Engineer: How does a binder cover a surface where greasy side chains lie among charges and exposed loop backbone? That is the problem at this site on a Nudix hydrolase from Pentapetalae.

The target: MVVGCLIEHDNKILLCKRNIQPSYGLWTLPAGYMEIGESASEGAIRETWEEAGAKVEVISPFAQLDIPLIGQTYMIFLAKLITPHFSAGPESLECRLFALDDIPFESLSFSSMLVTLNLYIEDIKVGRPKFHYGIINKRPGTSPSEIHAYTLDYHLRT

The starting 89-residue minibinder: LPFKEFEGLSDEEKGQKALDELDRLLFLLFFLIYHRPDYVPVYKEFVKDANEIAKRLKLTKEQQEMFDKRVAESRELYEQAEEERRARQ

The predicted pose of the binder on its target:
């Protein structure tokens, strides 16, 4: 299971610019595989520290995104910065706070980031973050890097 | 009685299954390297599976071209991941 954080600070979202392939130079949420001996939220906090040098408090689960075709699942937590400090880890070129209107949608690293950020923006429009479940499917015959060639199916919002 | 329509459908279906399997494995490879750049062993299994599929199927010229493209994309991802992994040491 891959775990990560959607990080809020002063009505902005913290993103990291990838320093590694695939998707070098594109923006992502901090995320990575959960390890033995930690919970999903502890793993999300650890990945955030490793990639962004950021200390966060998990507020709630935000999204579970299943990818049945490859047997993978994301668990994304809504989090906030404990302090306004962050610094790019070895796998990040830079980390930056984005106002919602400035989120670089054309420069996101993978479809899960696009889905997560779109869900968050829609929730904020109607009042507050909610919990999401969905299935990410890739259009057959498309490259995995074509982030607009994916669909979010069986979407549940609570 | 010979089932020409059934046999013709079977050949095209086999070719499409091979392409679908390559798309799935390329997606898995991309996903694993994306989140774990040091997880190189998956590339070896991908190449092994692709070669077995190619040996068992008679692909059309068009299907073979798409097959070769997917294999080349997988190799590029693997080589880039290896280069970055070595640079981080």
């Amino acid at each position: 299971m891959v775990v990560g954080c959607l990080i809020e600070h002063d009505n902005k979202i913290l993103l990291c610019k990838r320093n590694i392939q695939p998707s070098y130079g594109l923006w992502t949420l901090p995320a990575g595989y959960m390890e033995i001996g930690e919970s999903a939220s502890e793993g999300a906090i650890r990945e955030t520290w490793e990639e962004a040098g950021a200390k966060v408090e998990v507020i709630s689960p935000f999204a579970q995104l299943d990818i049945p075709l490859i047997g993978q699942t994301y668990m994304i937590f809504l989090a906030k910065l404990i302090t306004p400090h962050f610094s790019a880890g070895p796998e990040s070129l830079e980390c930056r706070l984005f106002a919602l209107d400035d989120i670089p949608f054309e420069s996101l690293s993978f479809s899960s980031m696009l889905v997560t950020l779109n869900l968050y923006i829609e929730d904020i429009k109607v009042g507050r973050p909610k919990f999401h479940y969905g299935i990410i499917n890739k259009r057959p015959g498309t490259s995995p890097s074509e982030i607009h060639a994916y669909t979010l199916d069986y979407h549940l919002r609570t | 009685l010979p089932f020409k329509e059934f046999e013709g459908l079977s050949d095209e279906e086999k070719g499409q299954k091979a392409l679908d399997e390559l798309d799935r494995l390329l997606f898995l490879l991309f996903f694993l390297i994306y989140h774990r750049p040091d997880y190189v062993p998956v590339y070896k299994e991908f190449v092994k599976d692709a070669n077995e599929i190619a040996k068992r199927l008679k692909l059309t010229k068009e299907q073979q071209e798409m097959f070769d493209k997917r294999v080349a994309e997988s190799r590029e991802l693997y080589e880039q991941a290896e280069e970055e992994r070595r640079a981080r040491q």

Analyst: Every structure and binding outcome here is computed, not measured. The binder's first helix supplies most contacts: its Phe27, Phe30 and Phe31 surround target Phe110, while its Asp23, Tyr34 and His35 make hydrogen bonds. Each candidate alters the incumbent, the best design so far.

Engineer: Does Phe30 to Lys reduce the binder's hold?

Analyst: Yes, the predicted hold falls sharply. The ring rests against target Pro22, Phe110, Pro144 and Ser145, whereas the lysine candidate has no reliable placement. This largely nonpolar patch probably resists burying a charge.

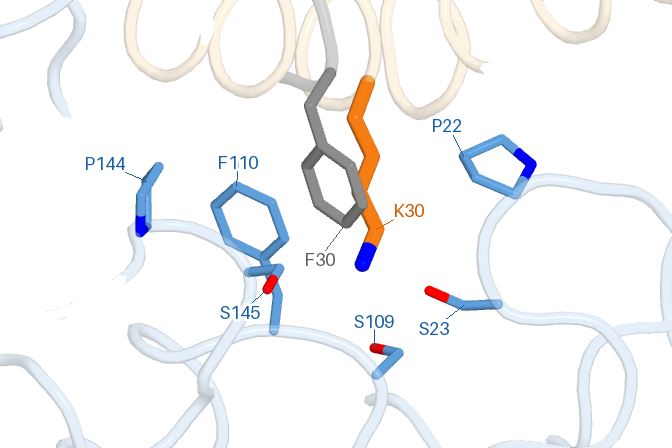
Phe30 to Lys near target Pro22, Phe110 and Pro144, with the old side chain gray, the new orange and target residues blue. Each close-up shows one of several predicted models, with close polar atoms joined by dashes; a bond that most other predictions lack is treated as absent in the text.

Engineer: Would Phe27 to Leu compromise the hold?

Analyst: Unlikely; it is predicted to stay about the same. Leucine loses target Ile67 and Leu69 but retains Ile70, Phe110, Lys138, Pro144 and Tyr150, apparently enough packing. The incumbent stays.

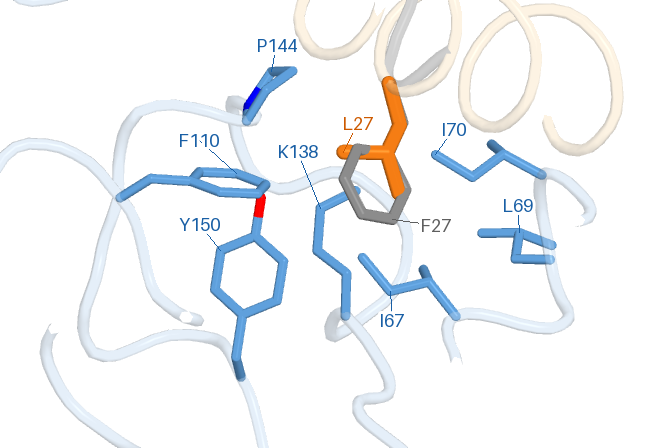
Phe27 to Leu among target Ile67, Leu69, Ile70 and Phe110.

Engineer: Does Leu26 to Gln tighten or loosen the modelled complex?

Analyst: Neither, so leucine remains. Both side chains touch target Pro144 from the first helix, suggesting that this contact tolerates a polar group.

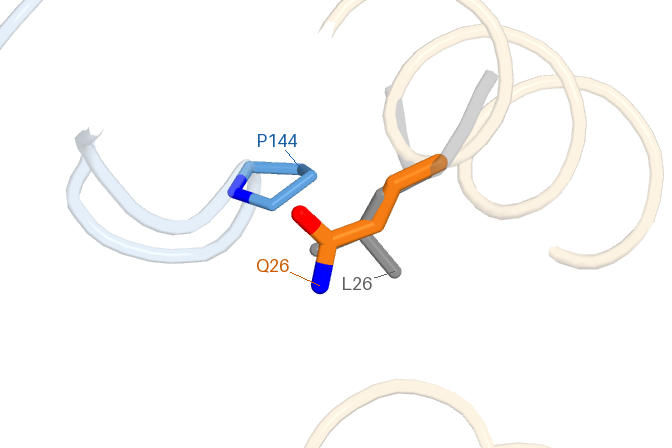
Leu26 to Gln beside target Pro144.

Engineer: Tighter or looser binding after Leu32 to Asp?

Analyst: Far looser, by prediction. Leucine lies against target Tyr33, and with aspartate the binder cannot be placed with confidence. A short carboxylate is plausibly a poor partner for that ring.

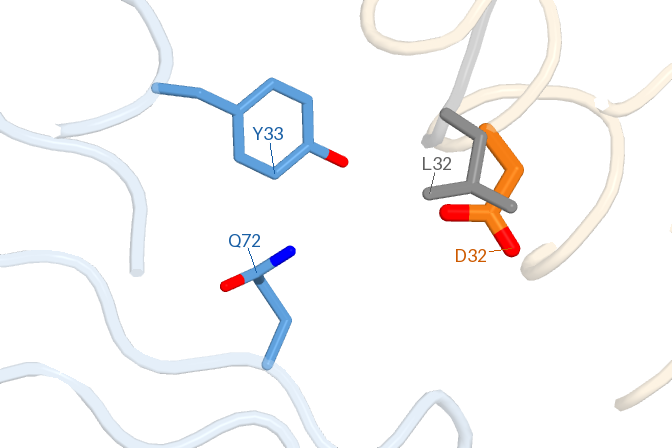
Leu32 to Asp near target Tyr33 and Gln72.

Engineer: Is the Phe27 to Ala candidate stronger or weaker than the incumbent?

Analyst: Weaker in the model, with no dependable pose. A methyl group presumably cannot span the space between target Ile70, Pro144 and Tyr150 as phenylalanine and leucine do.

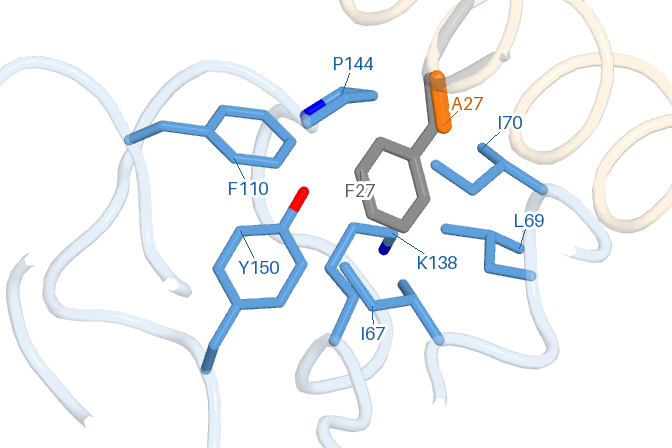
Phe27 to Ala among target Ile70, Phe110, Pro144 and Tyr150.

Engineer: Does Asp23 to Val reduce the hold?

Analyst: Yes, the computed hold drops greatly. Aspartate hydrogen-bonds to the backbone of target Gly141, which valine's side chain cannot do. That may explain the loss, though the candidate's placement is uncertain.

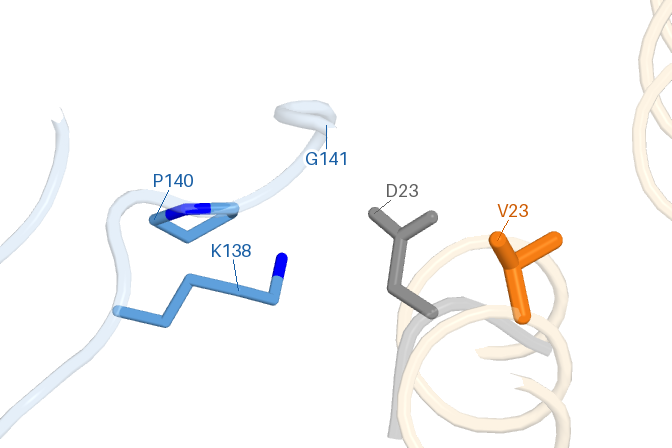
Asp23 to Val, overlaid on the earlier pose, near target Lys138, Pro140 and Gly141.

Engineer: Would Pro37 to Arg compromise the hold?

Analyst: Unlikely; it is predicted to tighten greatly, and this becomes the incumbent. In the loop after the first helix, proline touches target Ile20, while arginine lies against target Tyr33. Binder Arg36 meanwhile leaves Tyr33 for target Ile20 and forms a salt bridge with target Glu91. Removing proline's constraint may let the loop rearrange, so the benefit could come through its neighbour.

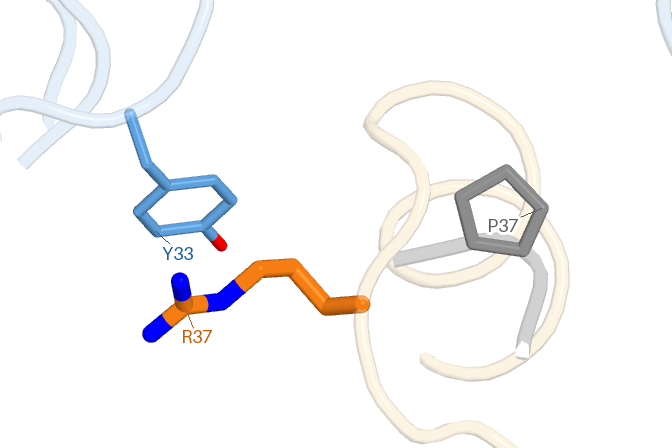
Pro37 to Arg beside target Tyr33, with the old binder overlaid on the new pose.

Engineer: Does Phe31 to Leu tighten or loosen the modelled complex?

Analyst: It loosens it. Leucine keeps target Ile70, Gln72, Tyr74 and Phe110 but no longer reaches Val2, Tyr33 or Ile67. It seems too small for this pocket.

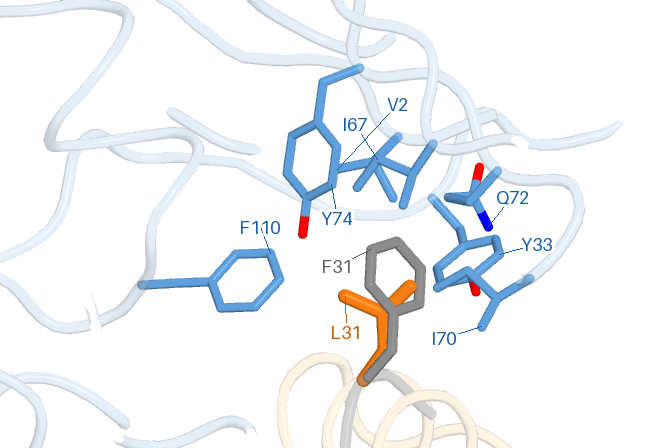
Phe31 to Leu among target Val2, Tyr33, Ile67 and Tyr74.

Engineer: Tighter or looser after Phe30 to Tyr, Phe31 to Val, His35 to Asn and Arg88 to His together?

Analyst: Looser, as modelled. Binder Tyr30 preserves the packing and adds a hydrogen bond to target Ser23, but Val31 retains only target Ile70, Gln72 and Phe110. Binder Asn35 loses target Val2 and the hydrogen bond to Tyr74, and His88, in the third helix, gives up a glancing contact with target Ile20. Lost packing may dominate, but no substitution can be singled out.

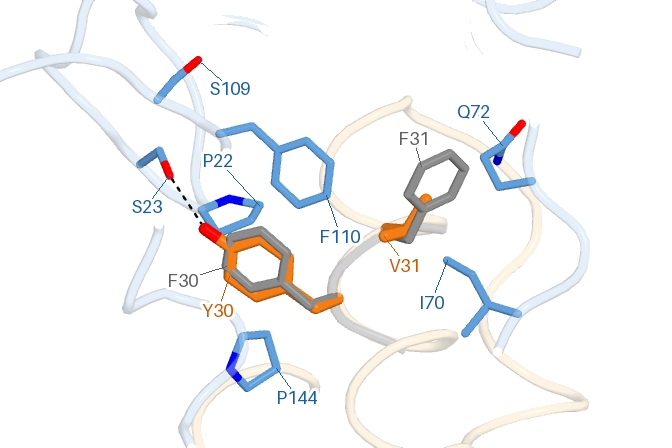
Phe31 to Val and Phe30 to Tyr near target Ser23, Ile70, Gln72 and Phe110.

Engineer: Is Phe31 to Ser stronger or weaker than the incumbent?

Analyst: A weaker predicted binder. Serine trades the ring's broad packing for a hydrogen bond to target Gln72, while binder Glu73 gains contact with target Ser143. Those apparently cannot repay an emptied pocket.

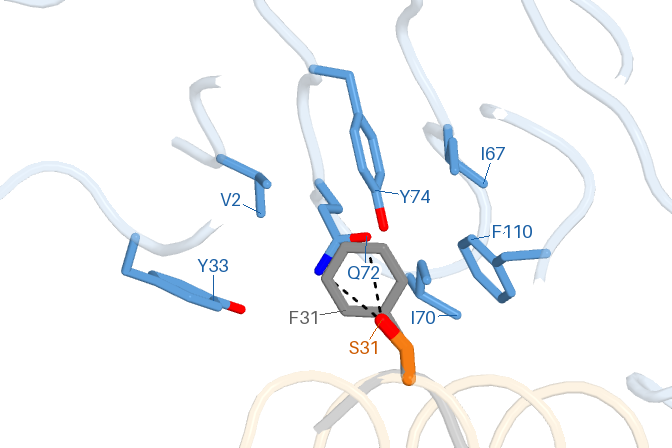
Phe31 to Ser among target Ile70, Gln72, Tyr74 and Phe110.

Engineer: Does Phe30 to Trp reduce the hold?

Analyst: No, the predicted hold becomes firmer, and Trp30 joins Arg37 in the incumbent. Tryptophan keeps target Pro22, Phe110 and Pro144 but loses Ser145, and binder Phe31 loses target Ile67. The larger ring may cover the patch better, though the contacts alone do not explain the gain.

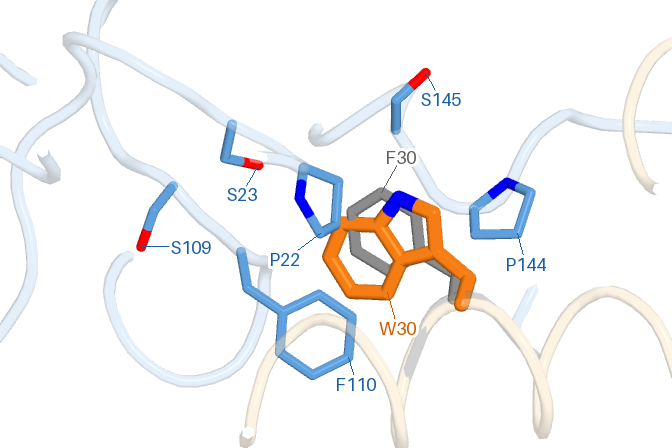
Phe30 to Trp near target Pro22, Phe110, Pro144 and Ser145.

Engineer: Would combining Lys69 to Arg, Arg70 to Trp, Glu83 to Ala and Glu84 to Gln compromise the hold?

Analyst: Unlikely; the computed hold tightens, and all these third-helix substitutions carry forward. Arg69 hydrogen-bonds to the backbone of target Gly141, where lysine has no lasting contact. Trp70 covers target Gly141, Thr142 and Ser143, a loop arginine only grazes. Gln84 keeps the hydrogen bond to target Gln21's backbone and adds target Ile20, while binder position 83 stays out of steady contact. Binder Asp23 also regains its bond to Gly141. Better loop coverage may help, but the credit belongs to the group.

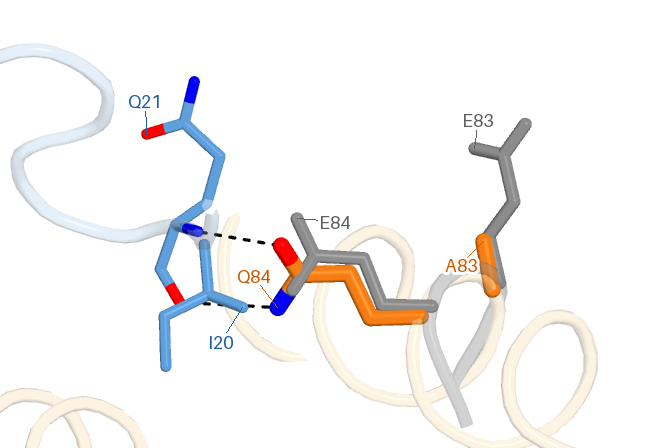
Glu84 to Gln and Glu83 to Ala, with target Ile20 and Gln21.

Engineer: Does His35 to Phe tighten or loosen the modelled complex?

Analyst: It loosens it. Phenylalanine adds packing with target Ala31 and Gly32 but forfeits the hydrogen bond to target Tyr74. Binder Arg69 also loses its bond, and Trp30 and Trp70 shed some packing. Histidine's polar ring seems worth more here than extra nonpolar contact.

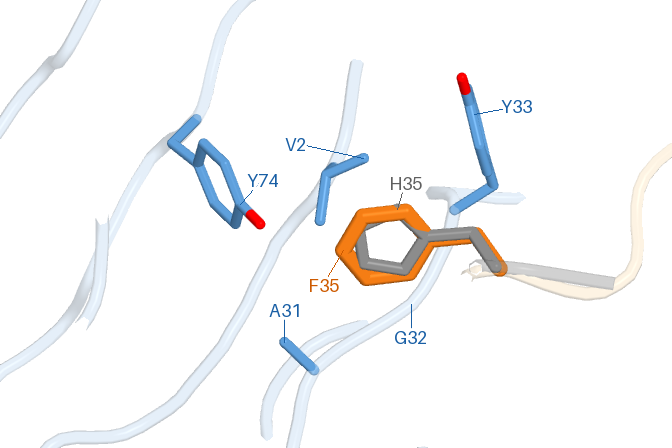
His35 to Phe near target Ala31, Gly32, Tyr33 and Tyr74.

Engineer: Tighter or looser after Gln84 to Leu?

Analyst: Neither, really, in the prediction, so glutamine stays. Leucine keeps target Ile20 but loses Gln21, hydrogen bond included, and binder Arg69 lets go of target Gly141. Those bonds appear dispensable.

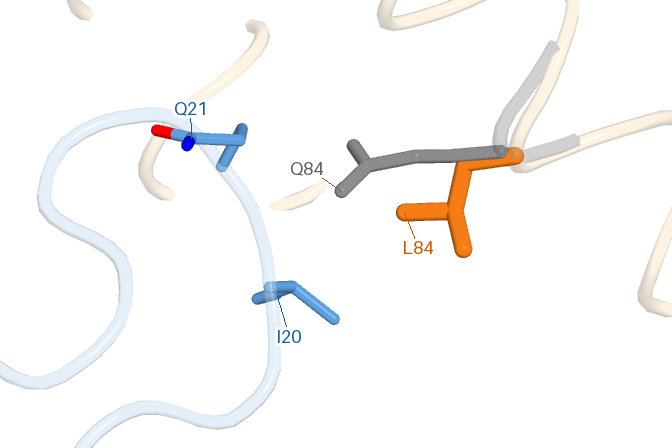
Gln84 to Leu beside target Ile20 and Gln21.

Engineer: On this incumbent, does Phe27 to Leu give a stronger or weaker binder?

Analyst: Neither; predicted binding is again about equivalent, and phenylalanine is kept. Leucine now misses target Phe110 as well as Ile67 and Leu69, but still meets Ile70, Lys138, Pro144 and Tyr150. Moderate nonpolar bulk seems sufficient.

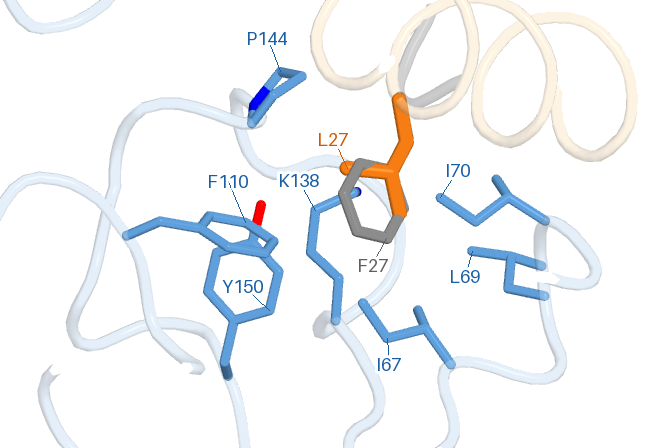
Phe27 to Leu among target Ile70, Lys138, Pro144 and Tyr150.

Engineer: Does Tyr34 to Ser reduce the hold?

Analyst: No, the modelled hold is essentially unaffected, and the incumbent stands. Serine loses the hydrogen bonds to target Thr28 and Ser109, yet still touches target Pro22 and Phe110, and its backbone still bonds to target Arg18. That bond needs no particular side chain, which may explain the tolerance.

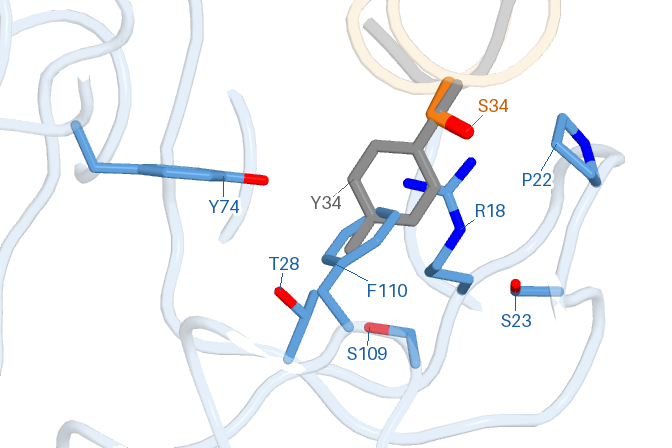
Tyr34 to Ser near target Arg18, Thr28, Ser109 and Phe110.

Engineer: Would Arg37 to Gly compromise the hold?

Analyst: Unlikely; it is expected to stay much the same, so arginine remains. Glycine only brushes target Tyr33, while binder Leu32 picks up contact with that ring. This suggests the earlier gain owes more to removing proline than to adding arginine.

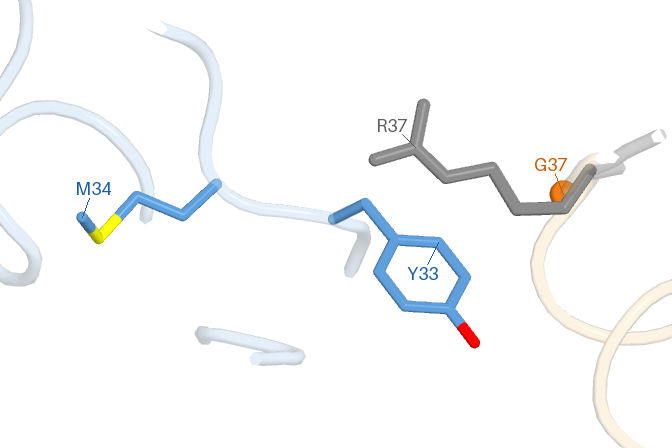
Arg37 to Gly near target Tyr33 and Met34.

Engineer: Do Arg24 to Trp, Leu26 to Gly, Leu28 to Arg and Trp30 to Asn together tighten or loosen the modelled complex?

Analyst: They loosen it greatly. Along the first helix, Trp24 and Arg28 retain contact with target Leu69 and Ile70, respectively. However, Gly26 scarcely reaches target Pro144, binder Phe27 loses it, and Asn30 gives up target Pro22, Phe110 and Ser145. Losing the large ring probably hurts, and glycine may destabilize the helix, but these effects cannot be separated.

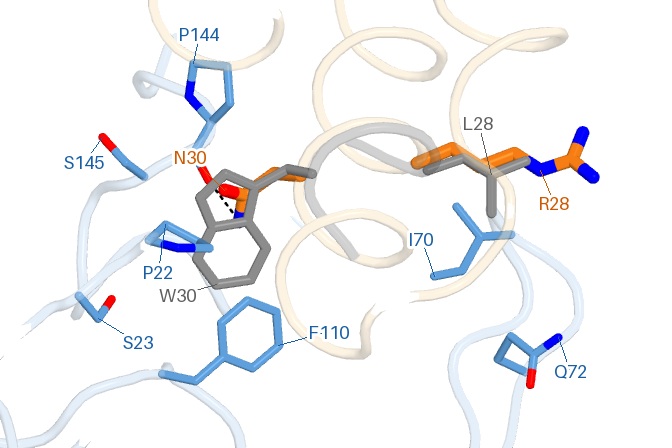
Trp30 to Asn and Leu28 to Arg near target Pro22, Ile70, Phe110 and Pro144.

Engineer: Which design is best overall?

Analyst: The one combining Pro37 to Arg, Phe30 to Trp, Lys69 to Arg, Arg70 to Trp, Glu83 to Ala and Glu84 to Gln. It is predicted to bind far better than the start, with a confidently modelled interface.

Its sequence: LPFKEFEGLSDEEKGQKALDELDRLLFLLWFLIYHRRDYVPVYKEFVKDANEIAKRLKLTKEQQEMFDRWVAESRELYEQAEAQRRARQ

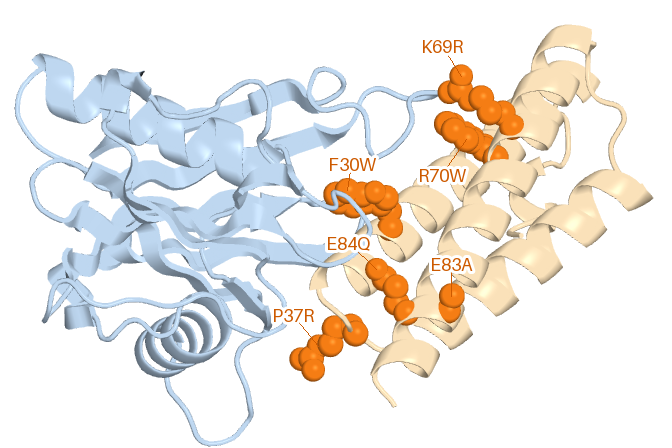
The final complex, with the target pale blue, the binder pale orange and side chains that differ from the start as orange spheres.

Engineer: What does this target want from a binder?

Analyst: The predictions favor a nonpolar helix face around target Phe110. On the binder, that means a large aromatic at 30, best as tryptophan, phenylalanine at 31, and phenylalanine or leucine at 27. They also favor polar partners on either side: Asp23, which in the final design pairs with target Lys138 and the Gly141 backbone, and His35, which bonds to target Tyr74.

Beyond that helix, they favor arginine or glycine over proline at binder position 37, with Arg36 reaching target Glu91, and the third-helix substitutions as a set, with Trp70 along the target's Gly141 loop. Binder positions 26, 34 and 84 tolerate glutamine, serine and leucine, respectively. The predictions argue against lysine at 30, aspartate at 32, alanine at 27, smaller side chains at 31, and nonpolar replacements at 23 or 35.